Designing a minibinder against pyruvate synthase subunit PorC

Our target is PorC, a subunit of the enzyme pyruvate synthase, and the sequence used here may cover just one domain of it.

Target sequence: MTNEILLAGFGGQGILFMGKMLAYFGLYENKEVSWLPSYGPEMRGGTCNCSVCVSDDPIGSPLVDSPNTLIVMNTPSYDKFIGSVVPGGTVIIDSTLVDAKCDRTDINVYYVPATALANEHDMKGLANIILVGKLLKETNLTSMETVKKAMEKVIPPKKAHLIDANIKAIELGMAQ

The site we will look at is built around a strand running from Glu32 to Pro37 of the target. Nearby lie a helix carrying Lys20 and Tyr24, and a loop stretching from Pro58 to Leu63.

The binder is a 78-residue miniprotein, and its starting sequence is: MMTFEELLEEFRKKGYGPFLMMFPYPSNPDSVVDLEVEDEDNLEEDVEEFFENLRKNYSEEEIKRILDLIEKAFKERQ

Predicted starting complex, target first:
């Protein structure tokens, strides 16, 4: 099984951290992983994206051109990447930030008001992690048991006080 | 296969920040090595540390595979 995940949004939304977290989840599932942030001219509008591969097989390319899983947190990323999702793929959209309504019928699209949920639950800065939780629910990439184990590695020891908040944000996303 | 000097040049040309994390055979997740370069001031030191950690944690064949994937990643970036 190979998960080819593309995460896209704008700077300051923690897109790269989401990817690192997913990579460590895959690592603690004893899978081969890669994590590749995208930099370049497209970043000038404040957009960024991140490719994450988690596979039982050797990874051939760390760049995800045709994702089977997409998270978008802004409209420009939605417009750019929605067409690249393979048939049967999973798309998770922060519906607080993205007005677009996908008209594809061959993919599974989920509208999660992650930014609104983060504000409602006093989870400042954790909308991205709520979306990670939704991804875990829909892909079964890992379990909460593994999330808790891997979180100690993903979050530096001097920031250990953030572990519980990230776990709670993942649990909230999984409930969506 | 990406070399030390080629990696310095790619970061200078294409920008800094977290770049790549690869775990082809993660028998011990705590031994994983990632590549992250914050800026030009840290470039040579961070890349040197990356290569040192690769040699510490991976076989010659695994290192070659990691460096080949890094080279492909840079060639595929826009």
């Amino acid at each position: 099984m190979t998960n080819e995940i593309l995460l896209a949004g704008f700077g300051g939304q923690g897109i790269l951290f989401m990817g690192k977290m997913l990579a460590y989840f895959g690592l603690y599932e004893n899978k081969e992983v890669s994590w590749l942030p995208s930099y370049g001219p497209e970043m000038r509008g404040g957009t960024c994206n991140c490719s994450v591969c988690v596979s039982d097989d050797p990874i051939g390319s760390p760049l995800v051109d045709s994702p089977n899983t997409l998270i978008v947190m802004n409209t420009p990323s939605y417009d750019k990447f929605i067409g690249s999702v393979v048939p049967g793929g999973t798309v998770i959209i922060d519906s607080t930030l993205v007005d677009a309504k996908c008209d594809r019928t061959d993919i599974n699209v989920y509208y999660v008001p992650a930014t609104a949920l983060a504000n409602e639950h006093d989870m400042k800065g954790l909308a991205n992690i709520i979306l990670v939780g939704k991804l875990l629910k829909e892909t079964n990439l890992t379990s909460m048991e593994t999330v808790k184990k891997a979180m100690e590695k993903v979050i530096p020891p001097k920031k250990a006080h953030l572990i519980d908040a990230n776990i709670k944000a993942i649990e909230l996303g999984m409930a969506q | 296969m990406m070399t030390f000097e080629e990696l310095l040049e790619e970061f200078r040309k294409k920008g800094y920040g977290p770049f790549l994390m690869m775990f082809p055979y993660p028998s011990n997740p705590d031994s994983v090595v990632d590549l992250e370069v914050e800026d030009e001031d840290n470039l040579e030191e961070d890349v040197e540390e990356f290569f040192e950690n690769l040699r510490k944690n991976y076989s010659e064949e695994e290192i070659k595979r990691i460096l080949d994937l890094i080279e492909k990643a840079f060639k595929e970036r826009q």

Every structure and every verdict on binding that follows is computed, and none has been measured. Each mutant is made from the best design so far, the current lead, and compared with it. Substitutions always refer to the binder. We begin with a design that the modelling cannot place on the target with any confidence.

The first mutant, P18R+L20K+D34T+E76D, is predicted to diminish binding. It adds positive charge at loop position 18 and at position 20 in the binder's first strand, removes an acid from the second strand and shortens another in the third helix. Neither design settles into a reliable pose, so contacts cannot explain the difference. We keep the starting design.

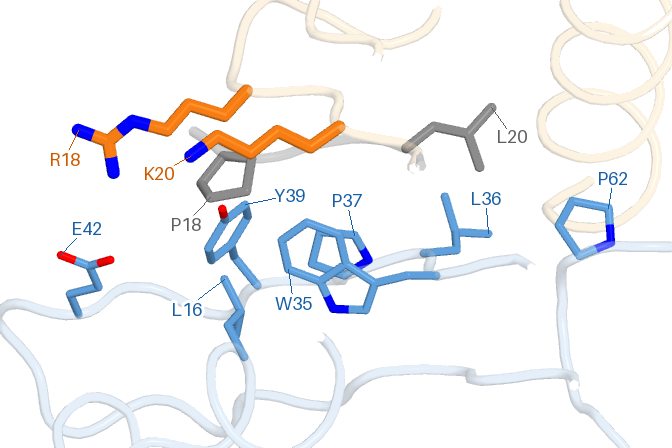
L20K and P18R near target residues including Trp35, Pro37 and Tyr39, with old side chains in gray, new ones in orange and the target's residues in blue. Each close-up shows one of several predicted models, with close polar atoms joined by dashes; some don't hold up in repeat predictions, and the text doesn't count them.

D34I+R77F is also predicted to diminish binding. Charged side chains in the second strand and third helix become hydrophobic, but greasy groups generally help only when they have a matching surface to lie against. There is still no dependable interface to inspect, and the starting design remains the current lead.

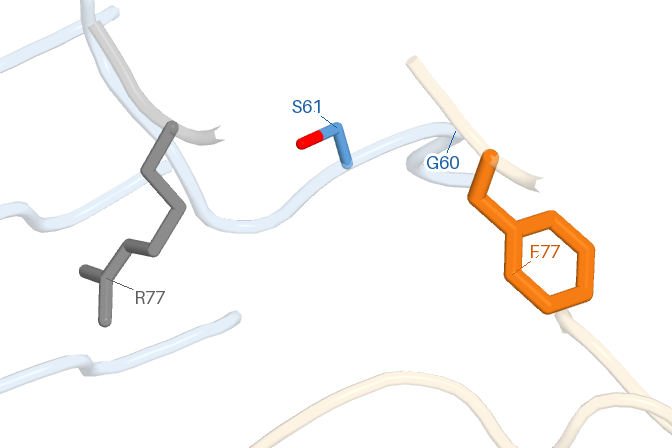
R77F with target Gly60 and Ser61, the old binder superimposed on the new pose.

With P18K+P26F+V32S+D34N, predicted binding again diminishes. Three loop residues change, two of them prolines that restrict the backbone, and the acid at binder position 34 becomes a neutral amide. The binder's placement stays uncertain, leaving the cause unknown, and these substitutions are dropped.

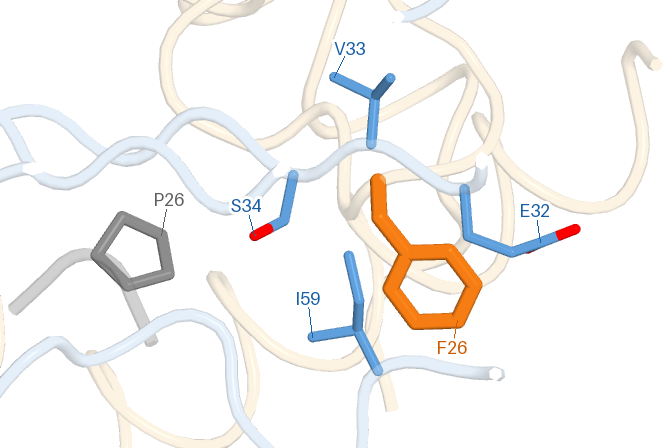
P26F with target Glu32, Val33, Ser34 and Ile59, the old binder superimposed on the new pose.

Next comes E10L+L20E+P24G+S31F, which is predicted to boost binding. A defined pose now appears. In the binder's first strand, Glu20 lies against target Trp35, and Gly24 makes a backbone-to-backbone hydrogen bond with target Val33. The binder's Phe31 only grazes target Leu27, while Leu10, in its first helix, has no consistent contact.

Proline has no amide hydrogen and fits poorly into a sheet, so replacing it may free the strand to pair with the target's. That is an inference, since all four substitutions arrive together. This mutant becomes the current lead.

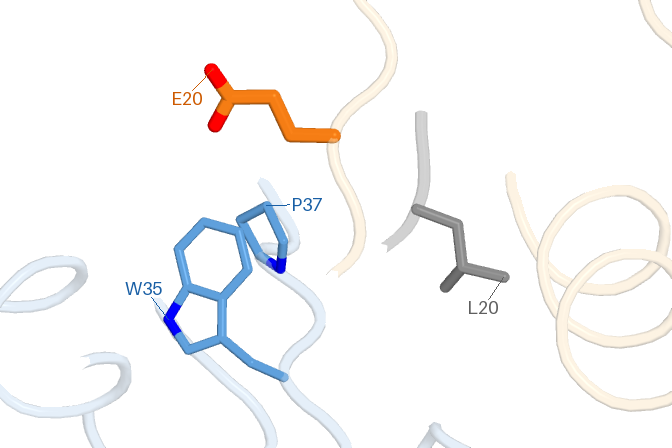
L20E with target Trp35 and Pro37, the old binder superimposed on the new pose.

E20N+G24P+R65E+K72L is predicted to diminish binding sharply, and the defined pose disappears. In the current lead, binder Glu20 and Gly24 hold the target's strand. From the third helix, Lys72 hydrogen-bonds to the backbone of target Gly60 and rests on Ser61, while Arg65 brushes target Pro58. Restoring proline plausibly spoils the strand pairing, but leucine also cannot make lysine's side-chain hydrogen bond, and the blame cannot be divided. The current lead stands.

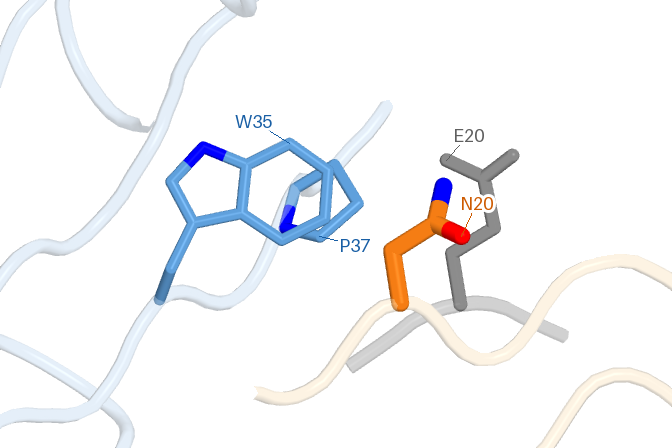
E20N with target Trp35 and Pro37, the mutant superimposed on the earlier design's pose.

For F19Q+E76S, the prediction is a boost in binding. Binder position 19, in a loop, has no lasting contact as either residue. Position 76, in the third helix, touches target Leu63 before and after, and a small neutral serine may suit that hydrophobic neighbor better than a charged glutamate. Elsewhere, binder Glu20 gains a hydrogen bond to target Tyr39 and binder Phe23 meets target Pro62, while binder Met21 loses touch with target Leu36 and Pro62. Both substitutions are carried forward.

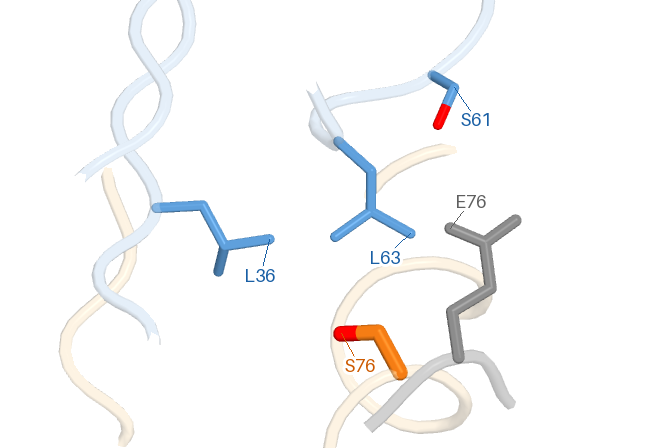
E76S beside target Leu36, Ser61 and Leu63.

E20D+L69I is predicted to diminish binding greatly. Both changes look conservative, yet the binder can no longer be placed reliably. Its Glu20 had lain along target Trp35 and Pro37 and reached Tyr39, and aspartate keeps the charge but is a carbon shorter. Its Leu69, in the third helix, had nestled against target Ile59, Ser61 and Pro62, and isoleucine branches closer to the backbone. Reach or shape could be responsible, and we keep neither substitution.

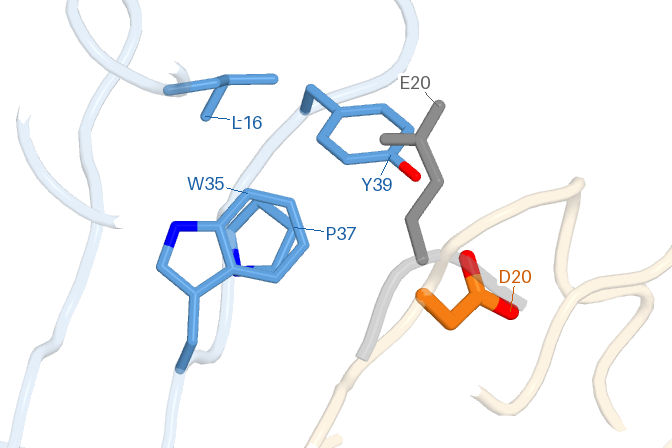
E20D beside target Leu16, Trp35, Pro37 and Tyr39.

The combination M2L+G15K+V32A+N53E is predicted to boost binding. Of these positions, only 32, in a binder loop, steadily touches the target, and alanine keeps valine's contact with target Tyr24. Binder Tyr16 picks up target Gly40 and Pro41, and binder Pro18 picks up target Tyr39. Meanwhile the binder's Glu20 loses its hydrogen bond to target Tyr39, and its Phe23 and Lys72 stop resting on target Pro62 and Ser61, respectively. These trades offer no clear explanation, but we have a new current lead.

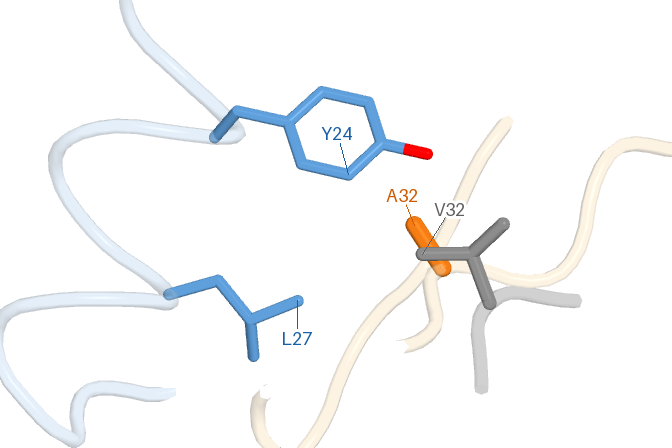
V32A beside target Tyr24 and Leu27.

A boost in binding is likewise predicted for L8I+R77L. Binder position 8, in the first helix, stays out of the interface. In the third helix, Arg77 had leaned on target Tyr39 and formed a salt bridge with Glu42, whereas Leu77 lies against target Leu36 and Leu63. Burying leucine against leucines may be worth more than an exposed ion pair, although L8I could contribute through the fold. The gain comes despite binder Tyr16 losing target Gly40, and binder Pro18 and Ala73 losing target Tyr39. We carry both forward.

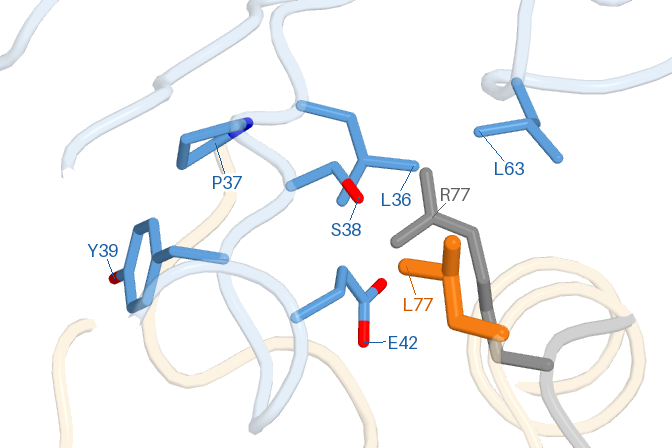
R77L among target Leu36, Tyr39, Glu42 and Leu63.

E20Q+A32V is predicted to diminish binding by a wide margin. Locally little changes, as binder Gln20 still lies on target Trp35 and binder Val32 on target Tyr24. However, the salt bridge from binder Asp34 to target Lys20 is lost, as is the backbone hydrogen bond from binder Asp30 to target Lys153. Valine was tolerated in earlier leads, so suspicion leans toward removing the charge at binder position 20, though this pair cannot prove it. The current lead is unchanged.

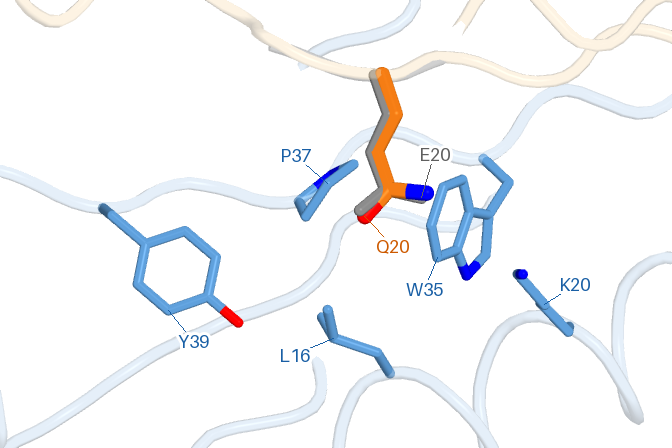
E20Q beside target Lys20, Trp35, Pro37 and Tyr39.

P26D+D34W brings a large predicted drop in binding. The binder's loop residue Pro26 had rested on target Asn30, Lys31 and Glu32. Aspartate loses the contact with Glu32, whose negative charge it may repel. Binder Trp34 spreads over target Lys20, Tyr24 and Trp35 and hydrogen-bonds to Tyr24, but gives up the salt bridge. Binder Met22 also loses target Lys20, and binder Asp30 its bond to target Lys153. New contacts, including some from binder Tyr16 and Glu20, apparently do not compensate, and the mutant is set aside.

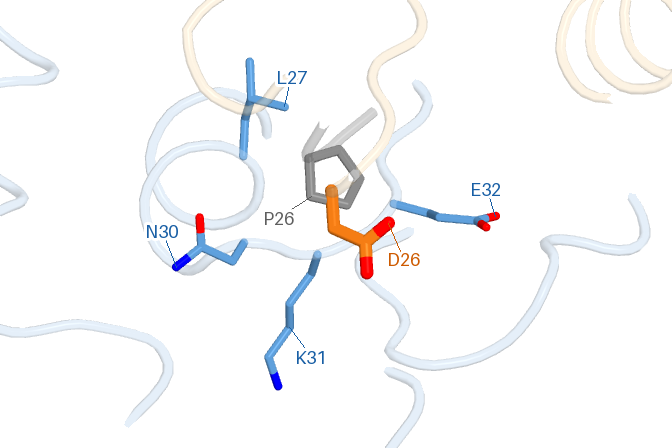
P26D beside target Leu27, Asn30, Lys31 and Glu32.

Y25F+L69E is predicted to diminish binding strongly. At binder loop position 25, the ring stays against target Glu32 without its hydroxyl. Binder Glu69 still touches target Ile59 and Pro62 but loses Ser61, and binder Ala73 and Leu77 both come away from target Leu36. A likely reading is that a charge in this hydrophobic patch unseats the third helix, though the missing hydroxyl may matter too. We stay with the current lead.

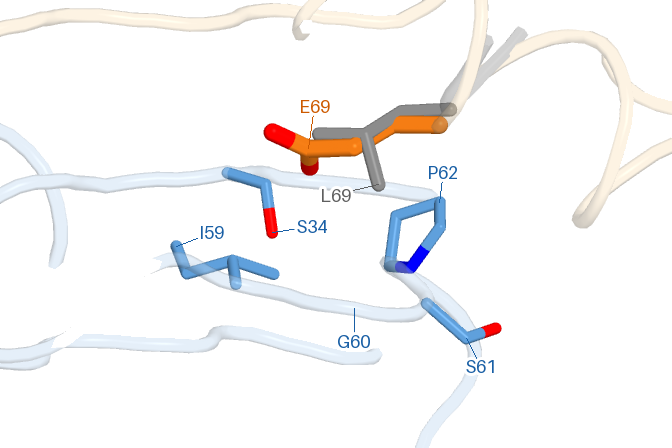
L69E beside target Ser34, Ile59, Ser61 and Pro62.

N28K+D34E is predicted to boost binding. Binder position 28, in a loop, just skims target Leu27 as either residue. Binder Glu34 preserves the salt bridge to target Lys20, perhaps with more comfortable geometry given its extra length, and binder Asp30 gains a contact with target Tyr28. Neither substitution can be credited alone, and both enter the current lead.

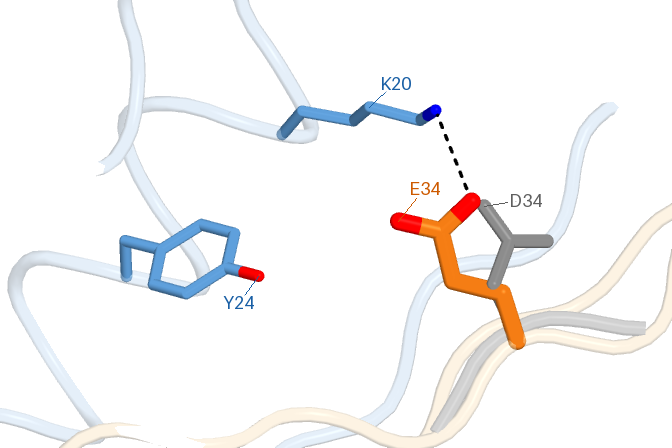
D34E beside target Lys20 and Tyr24.

With Y16D+M22F+R65L+A73E, predicted binding diminishes steeply, and no reliable pose survives. All four original residues were engaged. Binder Tyr16 touched target Pro41, Arg65 formed a salt bridge with target Glu32, and Ala73 sat against target Leu36. Binder Met22, in the first strand, fitted among target Lys20, Tyr24 and Trp35 while pairing with the backbone of Trp35. New charges at hydrophobic contacts, a rigid ring and a lost ion pair could each hurt, and none of the four is kept.

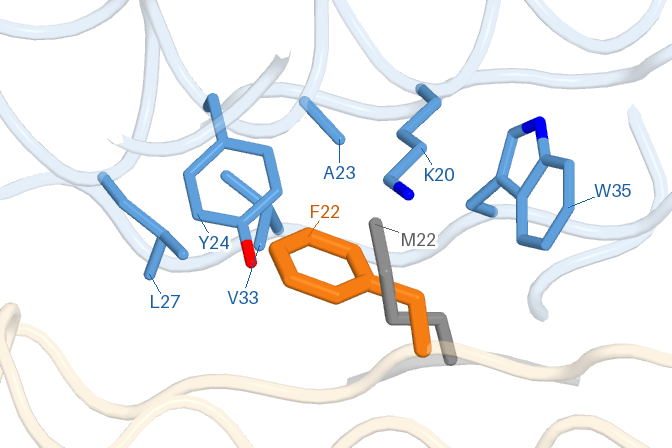
M22F among target Lys20, Ala23, Tyr24, Leu27, Val33 and Trp35.

M22W+R65V is also predicted to diminish binding severely, again leaving the binder without a settled position. Tryptophan may be too bulky for the space that flexible methionine fills beside target Tyr24 and Trp35. Valine cannot pair with target Glu32 and is a poor helix former. This mutant and the previous one both replace binder Met22 and Arg65, so we cannot tell which matters more. The current lead holds.

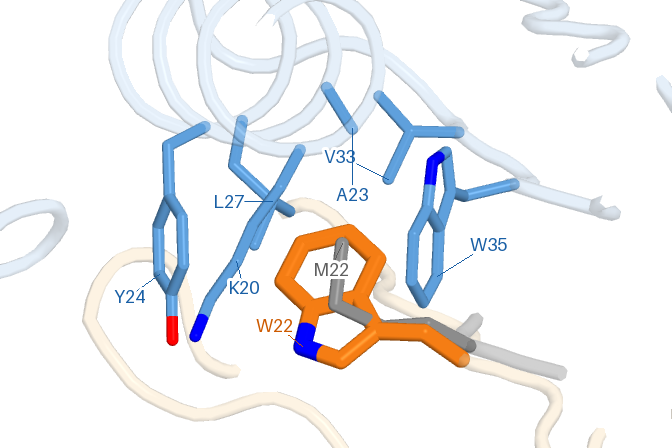
M22W among target Lys20, Ala23, Tyr24, Leu27, Val33 and Trp35.

The best design overall is therefore the lead that acquired N28K+D34E. It is predicted to bind far better than the start, with a confidently modelled interface in which binder Glu20 again hydrogen-bonds to target Tyr39.

Final sequence: MLTFEELIELFRKKKYGPQEMMFGYPSKPDFAVELEVEDEDNLEEDVEEFFEELRKNYSEEEIKRILDLIEKAFKSLQ

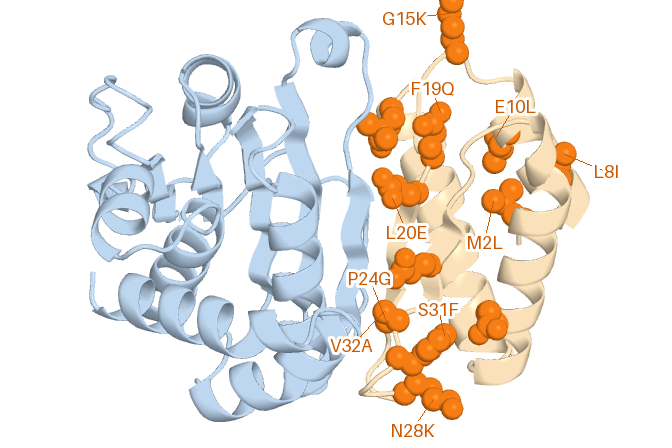
The whole final complex, with the target in pale blue, the binder in pale orange and side chains that differ from the start as orange spheres.

So what does this target want? The predictions favor a binder strand that pairs with target Val33 and Trp35 through the backbones of binder positions 24 and 22. They favor glycine at 24, flexible methionine at 22, and glutamate at 20 to lie along target Trp35 and Pro37. Around this strand, they favor an acid at binder position 34 for target Lys20, arginine at 65 and proline at 26 beside target Glu32, and a small alanine at 32 against target Tyr24.

On the binder's third helix, the predictions favor leucine at 69 against target Ile59 and Pro62, alanine at 73 and leucine at 77 against target Leu36, serine at 76 by target Leu63, and lysine at 72 for the backbone of target Gly60. They disfavor proline at binder position 24, aromatic bulk at 22 or 34, shortening or neutralizing Glu20, and acids at 26, 69 or 73. Because every mutant combines substitutions, each of these preferences is inferred from the company it appears in.